Design review of a minibinder against a YcnI-like domain-containing protein

The target was a YcnI-like domain-containing protein from Hahella sp. CCB-MM4.

Target sequence: MLFSVLTVPAALFVSATVQAHVSVTSKTAFAGSYYEATLAVPHGCDGDDTYKVVMTIPGTFGKVRAIHSSFGPSSIETIMDGETITSYTVTWERSGNVSEADTESYNFGFRTKLPDTPFTSIHFPTVQYCRDDETLEESTSEWVGTAGHDHDSTSDELPAPSLFIYPKRYPGWNQYTVDEHIHDLSVFDDAEIVWFGTSAYSSNPVTMEMIRADGNAGVLEQIHPGSEIWVKY

Starting binder sequence: MLSPEEEAKLEEKRKKYAPYFEEVEKEVEKDSDSDSDADFDFLLALRILSEIRKTYPDEEEKDELMDMVFEYLSR

Predicted structure:
């Protein structure tokens, strides 16, 4: 289901919309860098307030530390396969009762060292637990779907919060070897131009029109694994 | 990974072509005086690509030479 924004400045990519989803709302994530991720929980479940949030972080993330929230102390469980960390589970659970009805929005977060996996989307499956303030009946919202990416998820799963990992970059020309298949070149919309061999992509429509009219360069539409590209920022 | 011999040959090509890229850069600079609002690096890349197509028969050599162009532009 597609949502539109009312007003968009140029270059934007407007995301959209007033976000109703549990999402990561943080600055650009650069591979291998220290990073602070903010998990936004904008509303409760079916009219009830949130009392617990449980987020799964992939084990490739380093030095994971939960940020203290208004719920009080958090907990982190490390899930192991032998000596390898496969994931972390971060829990923020309220020590007191919930607010009346679904009237509040919450932010949670963690600090980490991002994996060195540029050009990847990382998902953080998140389960939200809500409670009626009078009856104490509980409900959940499971933000675990990856349907927009792999097409195998059911259409009734709520989307997992996600983060795209960018390679480190310098102003000017950067060379990358891309080990992922990049189907959607809009990840380069903040670049001036991307070249693969004699083909190029730019978010600037004037630049793209010049490429099409020139006849010596091709239009780059996707990047296959193993490609060496040049990107100007 | 390139062998030491292959790496030496590539470095020799880089040295050979740098003066040529400087010359083409001067030509683009000279020719861009009128109606162009396009980015200079982009115009240079298109001009060099046009020249490569005229003179090099081989797609592999063409791709390698484009990499040298962007290395030059990145200085």
């Amino acid at each position: 289901m597609l949502f539109s924004v009312l007003t968009v400045p140029a270059a934007l990519f407007v995301s959209a919309t007033v976000q109703a989803h549990v999402s990561v709302t943080s600055k650009t994530a650069f591979a291998g860098s220290y990073y602070e991720a903010t998990l936004a929980v904008p509303h409760g479940c079916d009219g009830d307030d949130t009392y617990k949030v449980v987020m799964t972080i992939p084990g490739t993330f380093g030095k994971v530390r939960a940020i203290h929230s208004s719920f009080g102390p958090s907990s982190i469980e490390t899930i192991m396969d032998g000596e390898t960390i496969t994931s972390y589970t971060v829990t923020w659970e309220r020590s007191g009762n919930v607010s009346e009805a679904d009237t509040e929005s919450y932010n949670f977060g963690f600090r980490t060292k991002l994996p060195d996996t540029p050009f990847t989307s990382i998902h953080f499956p998140t389960v939200q637990y809500c409670r009626d303030d009078e009856t104490l009946e509980e409900s959940t919202s499971e933000w675990v779907g990856t349907a927009g990416h792999d097409h195998d998820s059911t259409s009734d799963e709520l989307p997992a919060p996600s983060l795209f990992i960018y390679p480190k970059r310098y102003p000017g020309w950067n060379q990358y070897t891309v080990d992922e298949h990049i189907h959607d070149l809009s990840v380069f919309d903040d670049a001036e131009i991307v070249w693969f061999g004699t083909s190029a992509y730019s978010s600037n429509p004037v630049t793209m029109e010049m490429i099409r009219a020139d006849g010596n360069a091709g239009v780059l539409e996707q990047i296959h694994p193993g490609s060496e590209i040049w990107v100007k920022y | 990974m390139l062998s030491p011999e292959e790496e030496a040959k590539l470095e020799e090509k880089r040295k050979k072509y740098a003066p040529y890229f400087e010359e083409v850069e001067k030509e683009v600079e000279k020719d861009s005086d009128s109606d162009s609002d396009a980015d200079f690096d982009f115009l240079l890349a298109l001009r060099i690509l046009s020249e490569i197509r005229k003179t090099y028969p081989d797609e592999e050599e063409k791709d390698e030479l484009m990499d040298m162009v962007f290395e030059y532009l990145s200085r």

Every structure and effect on binding described here was computed from a model of the interface, not measured.

1. The first candidate carried S74→I in the binder's third helix, where the serine had rested against target W173. The predicted verdict was detrimental, and the starting sequence remained the working design. No reliable binding arrangement emerged, so the contacts offered no explanation, though a bulkier, β-branched residue may have fitted poorly at this helix end.

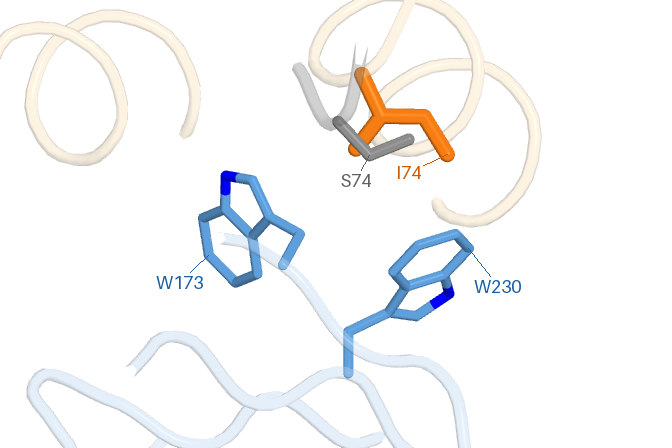
S74→I beside target W173 and W230, with the old side chain in gray, the new one in orange and target residues in blue. Throughout, dashed lines are the polar contacts of just the one model drawn; a bond that most other predictions lack is treated as absent in the text.

2. D39→Q + F42→K changed a binder loop and the second helix. D39 had formed a salt bridge with target K232 near the like-charged E192, while F42 had nestled among target I193, W195, T207, M210 and I211. Following these mutations, the binder was predicted to bind less tightly, and neither was kept. Its position on the target became uncertain. Placing a charge in a hydrophobic patch and giving up a salt bridge were both plausible costs, but they could not be separated.

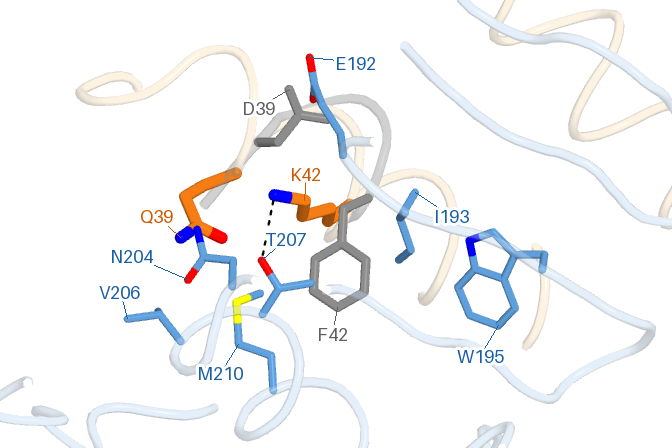
D39→Q + F42→K with target residues including E192, I193, W195, T207 and M210.

3. In D41→N + F70→D, the original D41 on the second helix had touched and hydrogen-bonded to target W173 and paired with target K232. F70, on the third helix, had lain against target W173, W195 and W230. This candidate was dropped, with worse modelled binding and no dependable placement. A carboxylate was probably a poor partner for the tryptophans, although neutralizing D41 could also have contributed.

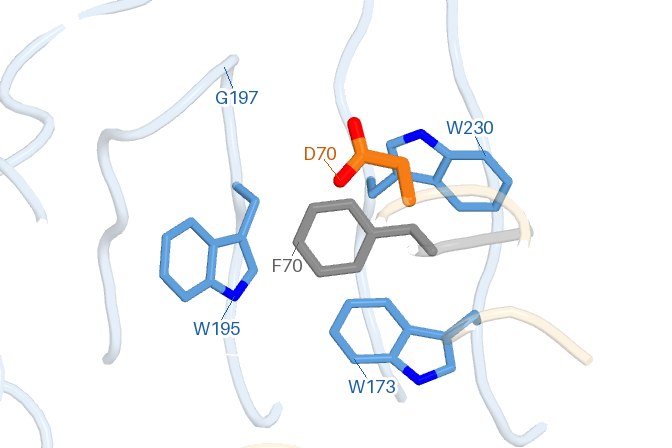
F70→D overlaid on the earlier design's pose, with target W173, W195, G197 and W230.

4. F70→W enlarged the aromatic side chain facing target W173, W195 and W230. In the prediction it looked like a worse binder than the working design and was set aside. The complex was too uncertain to inspect, but the larger ring may not have fitted among the target's own rings.

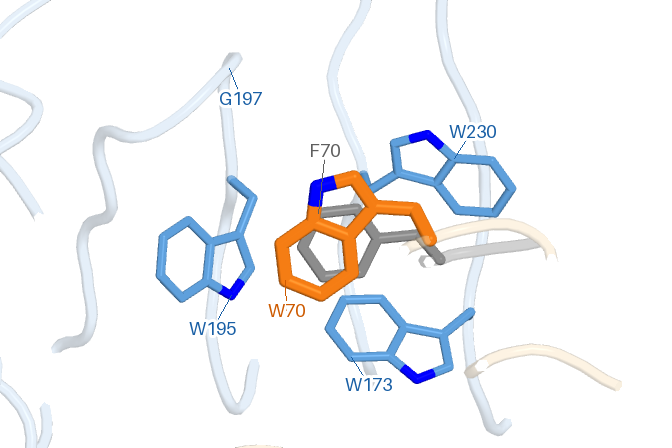
F70→W with target W173, W195, G197 and W230.

5. S50→L replaced a second-helix serine that had only grazed target N216. The mutation was expected to weaken the complex and was not retained. No trustworthy contacts could be assigned. One possibility was that a purely hydrophobic side chain had little to offer the polar amide on this target loop.

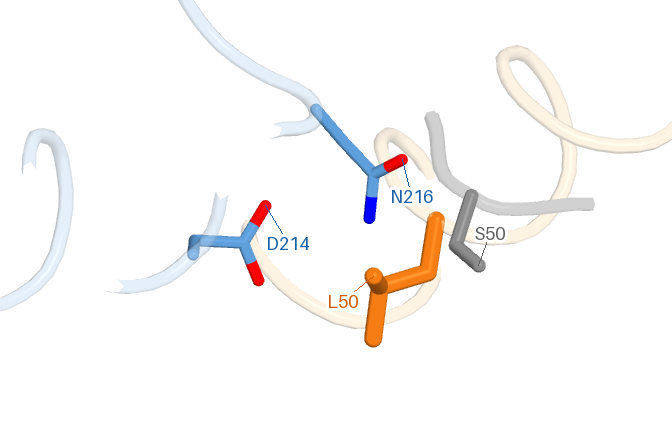
S50→L overlaid on the earlier design's pose, with target D214 and N216.

6. L73→M altered a third-helix leucine that had leaned on target W173. After this mutation, the modelled binder held the target more loosely than the working design did, so leucine stayed. The binding geometry was unresolved. Methionine's more flexible chain may have supported the tryptophan less well.

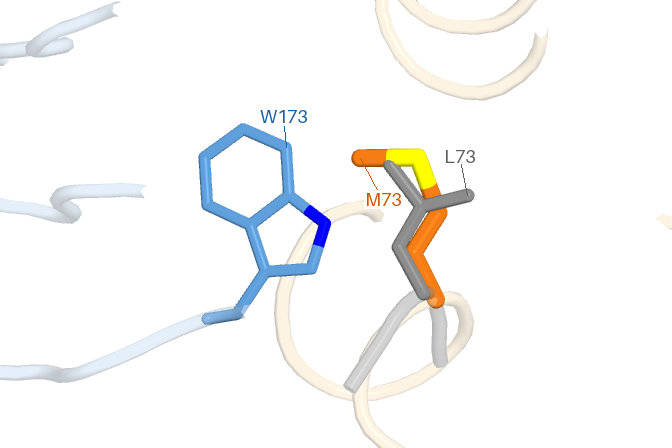
L73→M beside target W173.

7. L46→Y put an aromatic ring on the second helix, where leucine had contacted target D214. The computed effect was detrimental, and the candidate was discarded. It could not be placed with confidence, which left crowding by the longer, rigid tyrosine as a conjecture.

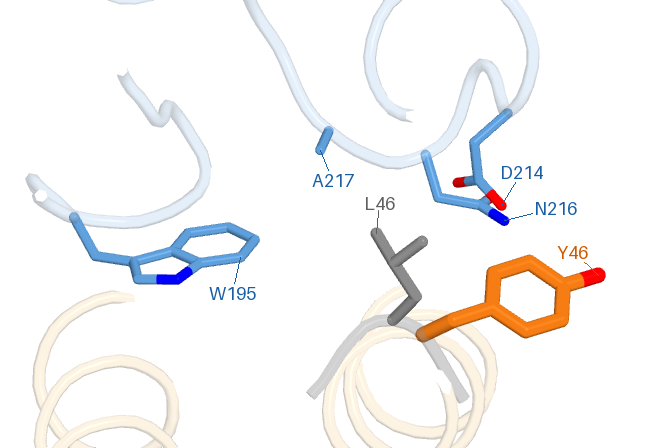
L46→Y overlaid on the earlier design's pose, with target W195, D214, N216 and A217.

8. L73→F returned to the leucine beside target W173. Following the mutation, binding was predicted to be less tight, and the working design stood. No convincing complex was obtained. Taken with the methionine result, this suggested that leucine's shape mattered beyond its hydrophobicity.

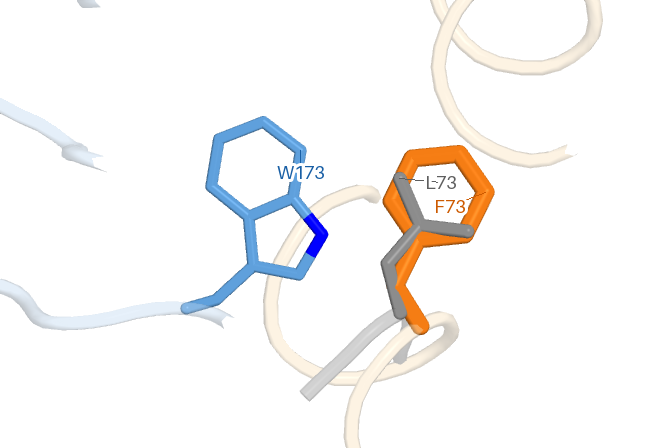
L73→F beside target W173.

9. F70→E substituted an acid for the ring that had met target W173, W195 and W230. The candidate was dropped as a worse predicted binder. Its contacts were uncertain, but it likely exchanged useful aromatic packing for a charge that was costly to shield from water.

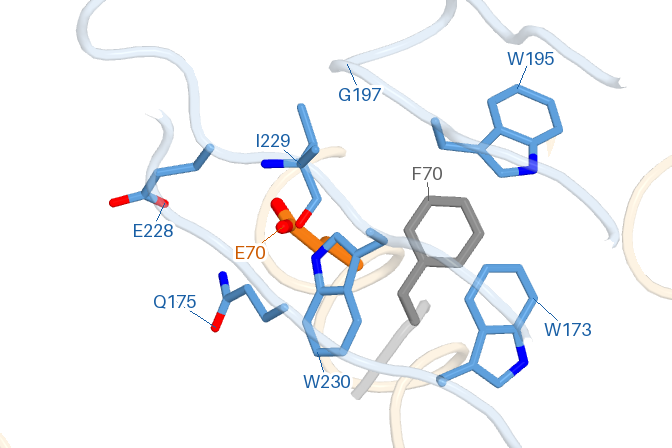
F70→E overlaid on the earlier design's pose, with target residues including W173, W195, E228 and W230.

10. F42→L shrank the side chain that had reached target I193, W195, T207, M210 and I211. In the model it looked like a better binder, and it became the working design. L42 kept T207, M210 and I211 but no longer reached I193 or W195. Elsewhere, binder M66 gained contact with target G197, and binder A38 left target M210. A smaller residue that stayed hydrophobic, unlike the earlier lysine, may have let the helices settle more comfortably.

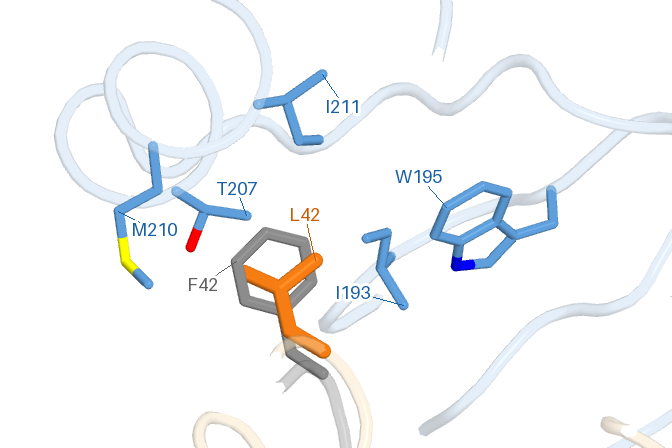
F42→L with target I193, W195, T207, M210 and I211.

11. E71→D shortened a third-helix acid that lay against target W230 in the working design. It was expected to leave the strength of the complex about unchanged and was not adopted. D71 only brushed W230. Binder D41 lost its packing with target W173, and binder M66 with target W195 and G197, while binder A38 regained target M210. The contacts did not explain why these losses made so little difference.

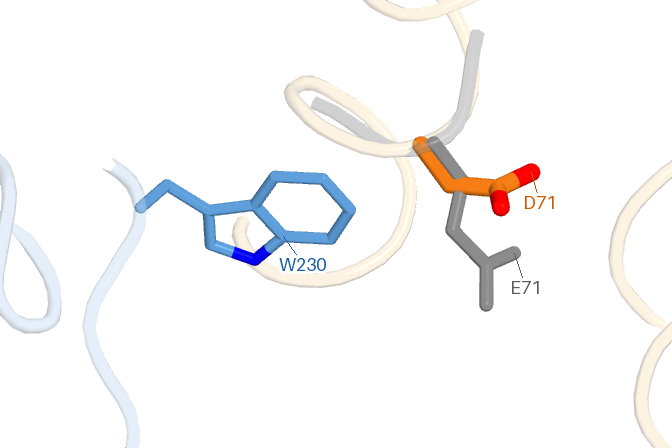
E71→D beside target W230.

12. F70→V placed a small hydrophobic residue where the ring had spanned target W173, W195 and W230. Afterwards, the binder's computed hold was looser than the working design's, and F70 was retained. V70 still met W173 and W230 but missed W195. Binder A45 also lost W195, and binder D41 lost its hydrogen bond and packing with W173. Valine was apparently too small, so with the earlier substitutions this pointed to a nonpolar side chain of phenylalanine's size.

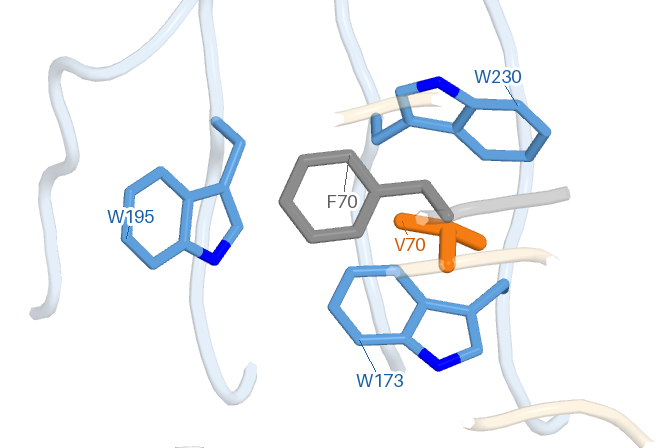
F70→V with target W173, W195 and W230.

13. S50→K lengthened the serine at the fringe of target N216. The predicted verdict was beneficial, and K50 joined L42 in the working design. The lysine rested against N216, binder R53 gained a hydrogen bond to target T198, and binder D63 came against target G197. Lysine's longer reach and water-compatible tip may have suited this polar edge in a way that leucine, tried on the starting design, had not.

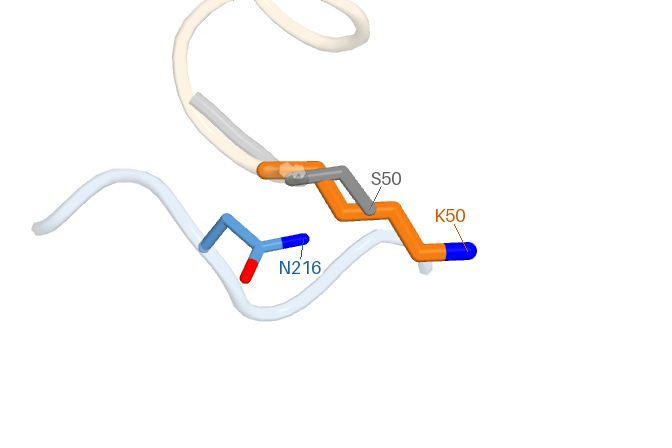
S50→K beside target N216.

14. E59→Q + D67→S removed two acids from the third helix. E59 had made no persistent target contact, whereas D67 had hydrogen-bonded to target W230 close to the like-charged target E228. Following these mutations, the binder was predicted to bind more tightly, and both were carried forward. Q59 hydrogen-bonded to target T198, and S67 preserved the bond to W230. Binder R53 switched its hydrogen bond from T198 to the backbone of target G215. Binder D39 recovered its salt bridge with target K232 and its proximity to E192, while binder S74 left target W173. Relief of charge repulsion, the new Q59 bond, or both could have accounted for the gain, as neither mutation was tried alone.

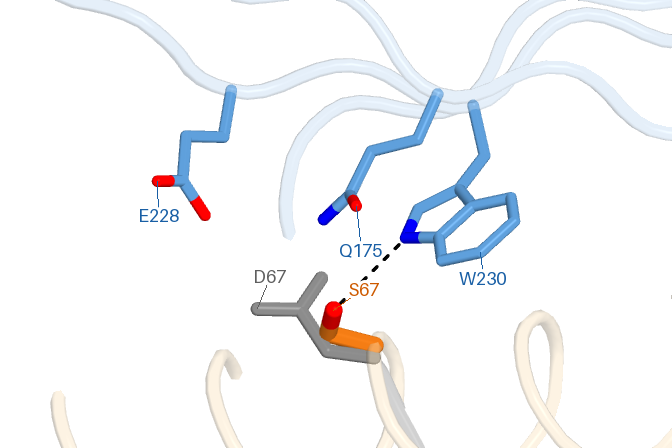
D67→S with target Q175, E228 and W230.

15. E29→R reversed a charge on the binder's first helix, at a position with no lasting target contact. After the mutation, the modelled binder held on about as tightly as the working design, which was left as it was. R29 made no lasting contact either, probably because the position lay away from the interface.

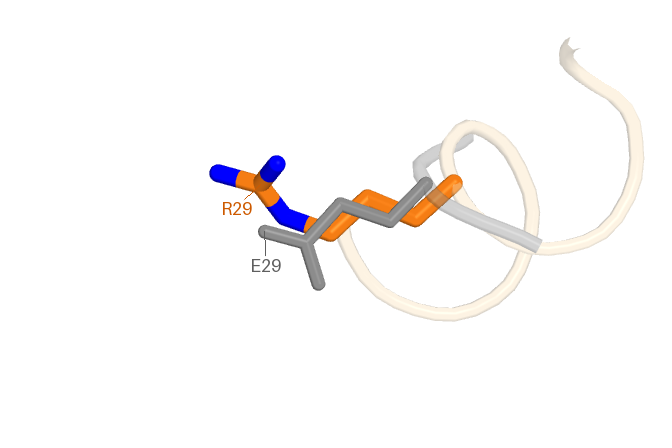
E29→R, with no target residue near enough to be drawn.

The best design was candidate 14, which combined F42→L + S50→K + E59→Q + D67→S. It was predicted to be a far better binder than the start, and its interface was modelled with confidence.

Final binder sequence: MLSPEEEAKLEEKRKKYAPYFEEVEKEVEKDSDSDSDADFDLLLALRILKEIRKTYPDQEEKDELMSMVFEYLSR

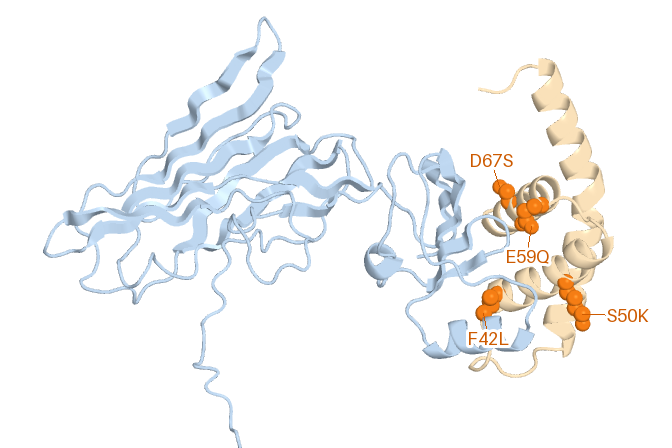
The whole final complex, with the target in pale blue, the binder in pale orange and the side chains that differ from the start as orange spheres.

The predictions favored a binder whose second and third helices covered target W173, W195 and W230 with closely fitted nonpolar side chains. Binder F70 spanned these tryptophans and was preferred to larger, smaller and acidic replacements. It was supported by binder L73 on W173 and by binder A45, L49 and M66 on W195, although the latter group was never varied. Leucine was the preferred residue of those tried at binder position 42, against target M210 and I211, and at position 46, against target D214.

Around that core, the predictions favored polar side chains: binder K50 against target N216 and, as a pair, neutral Q59 and S67 hydrogen-bonding to target T198 and W230. The best model also retained binder D39 and D41 paired with target K232, and binder R53 bonded to the target's G215–N216 loop. The changes to avoid, on these predictions, were extra bulk at binder positions 46 and 70, methionine or phenylalanine at 73, leucine at 50, isoleucine at 74, and valine or an acid at 70. A charge at 42 and an acid at 67 near target E228 also looked unfavorable, though that evidence came only from paired mutations.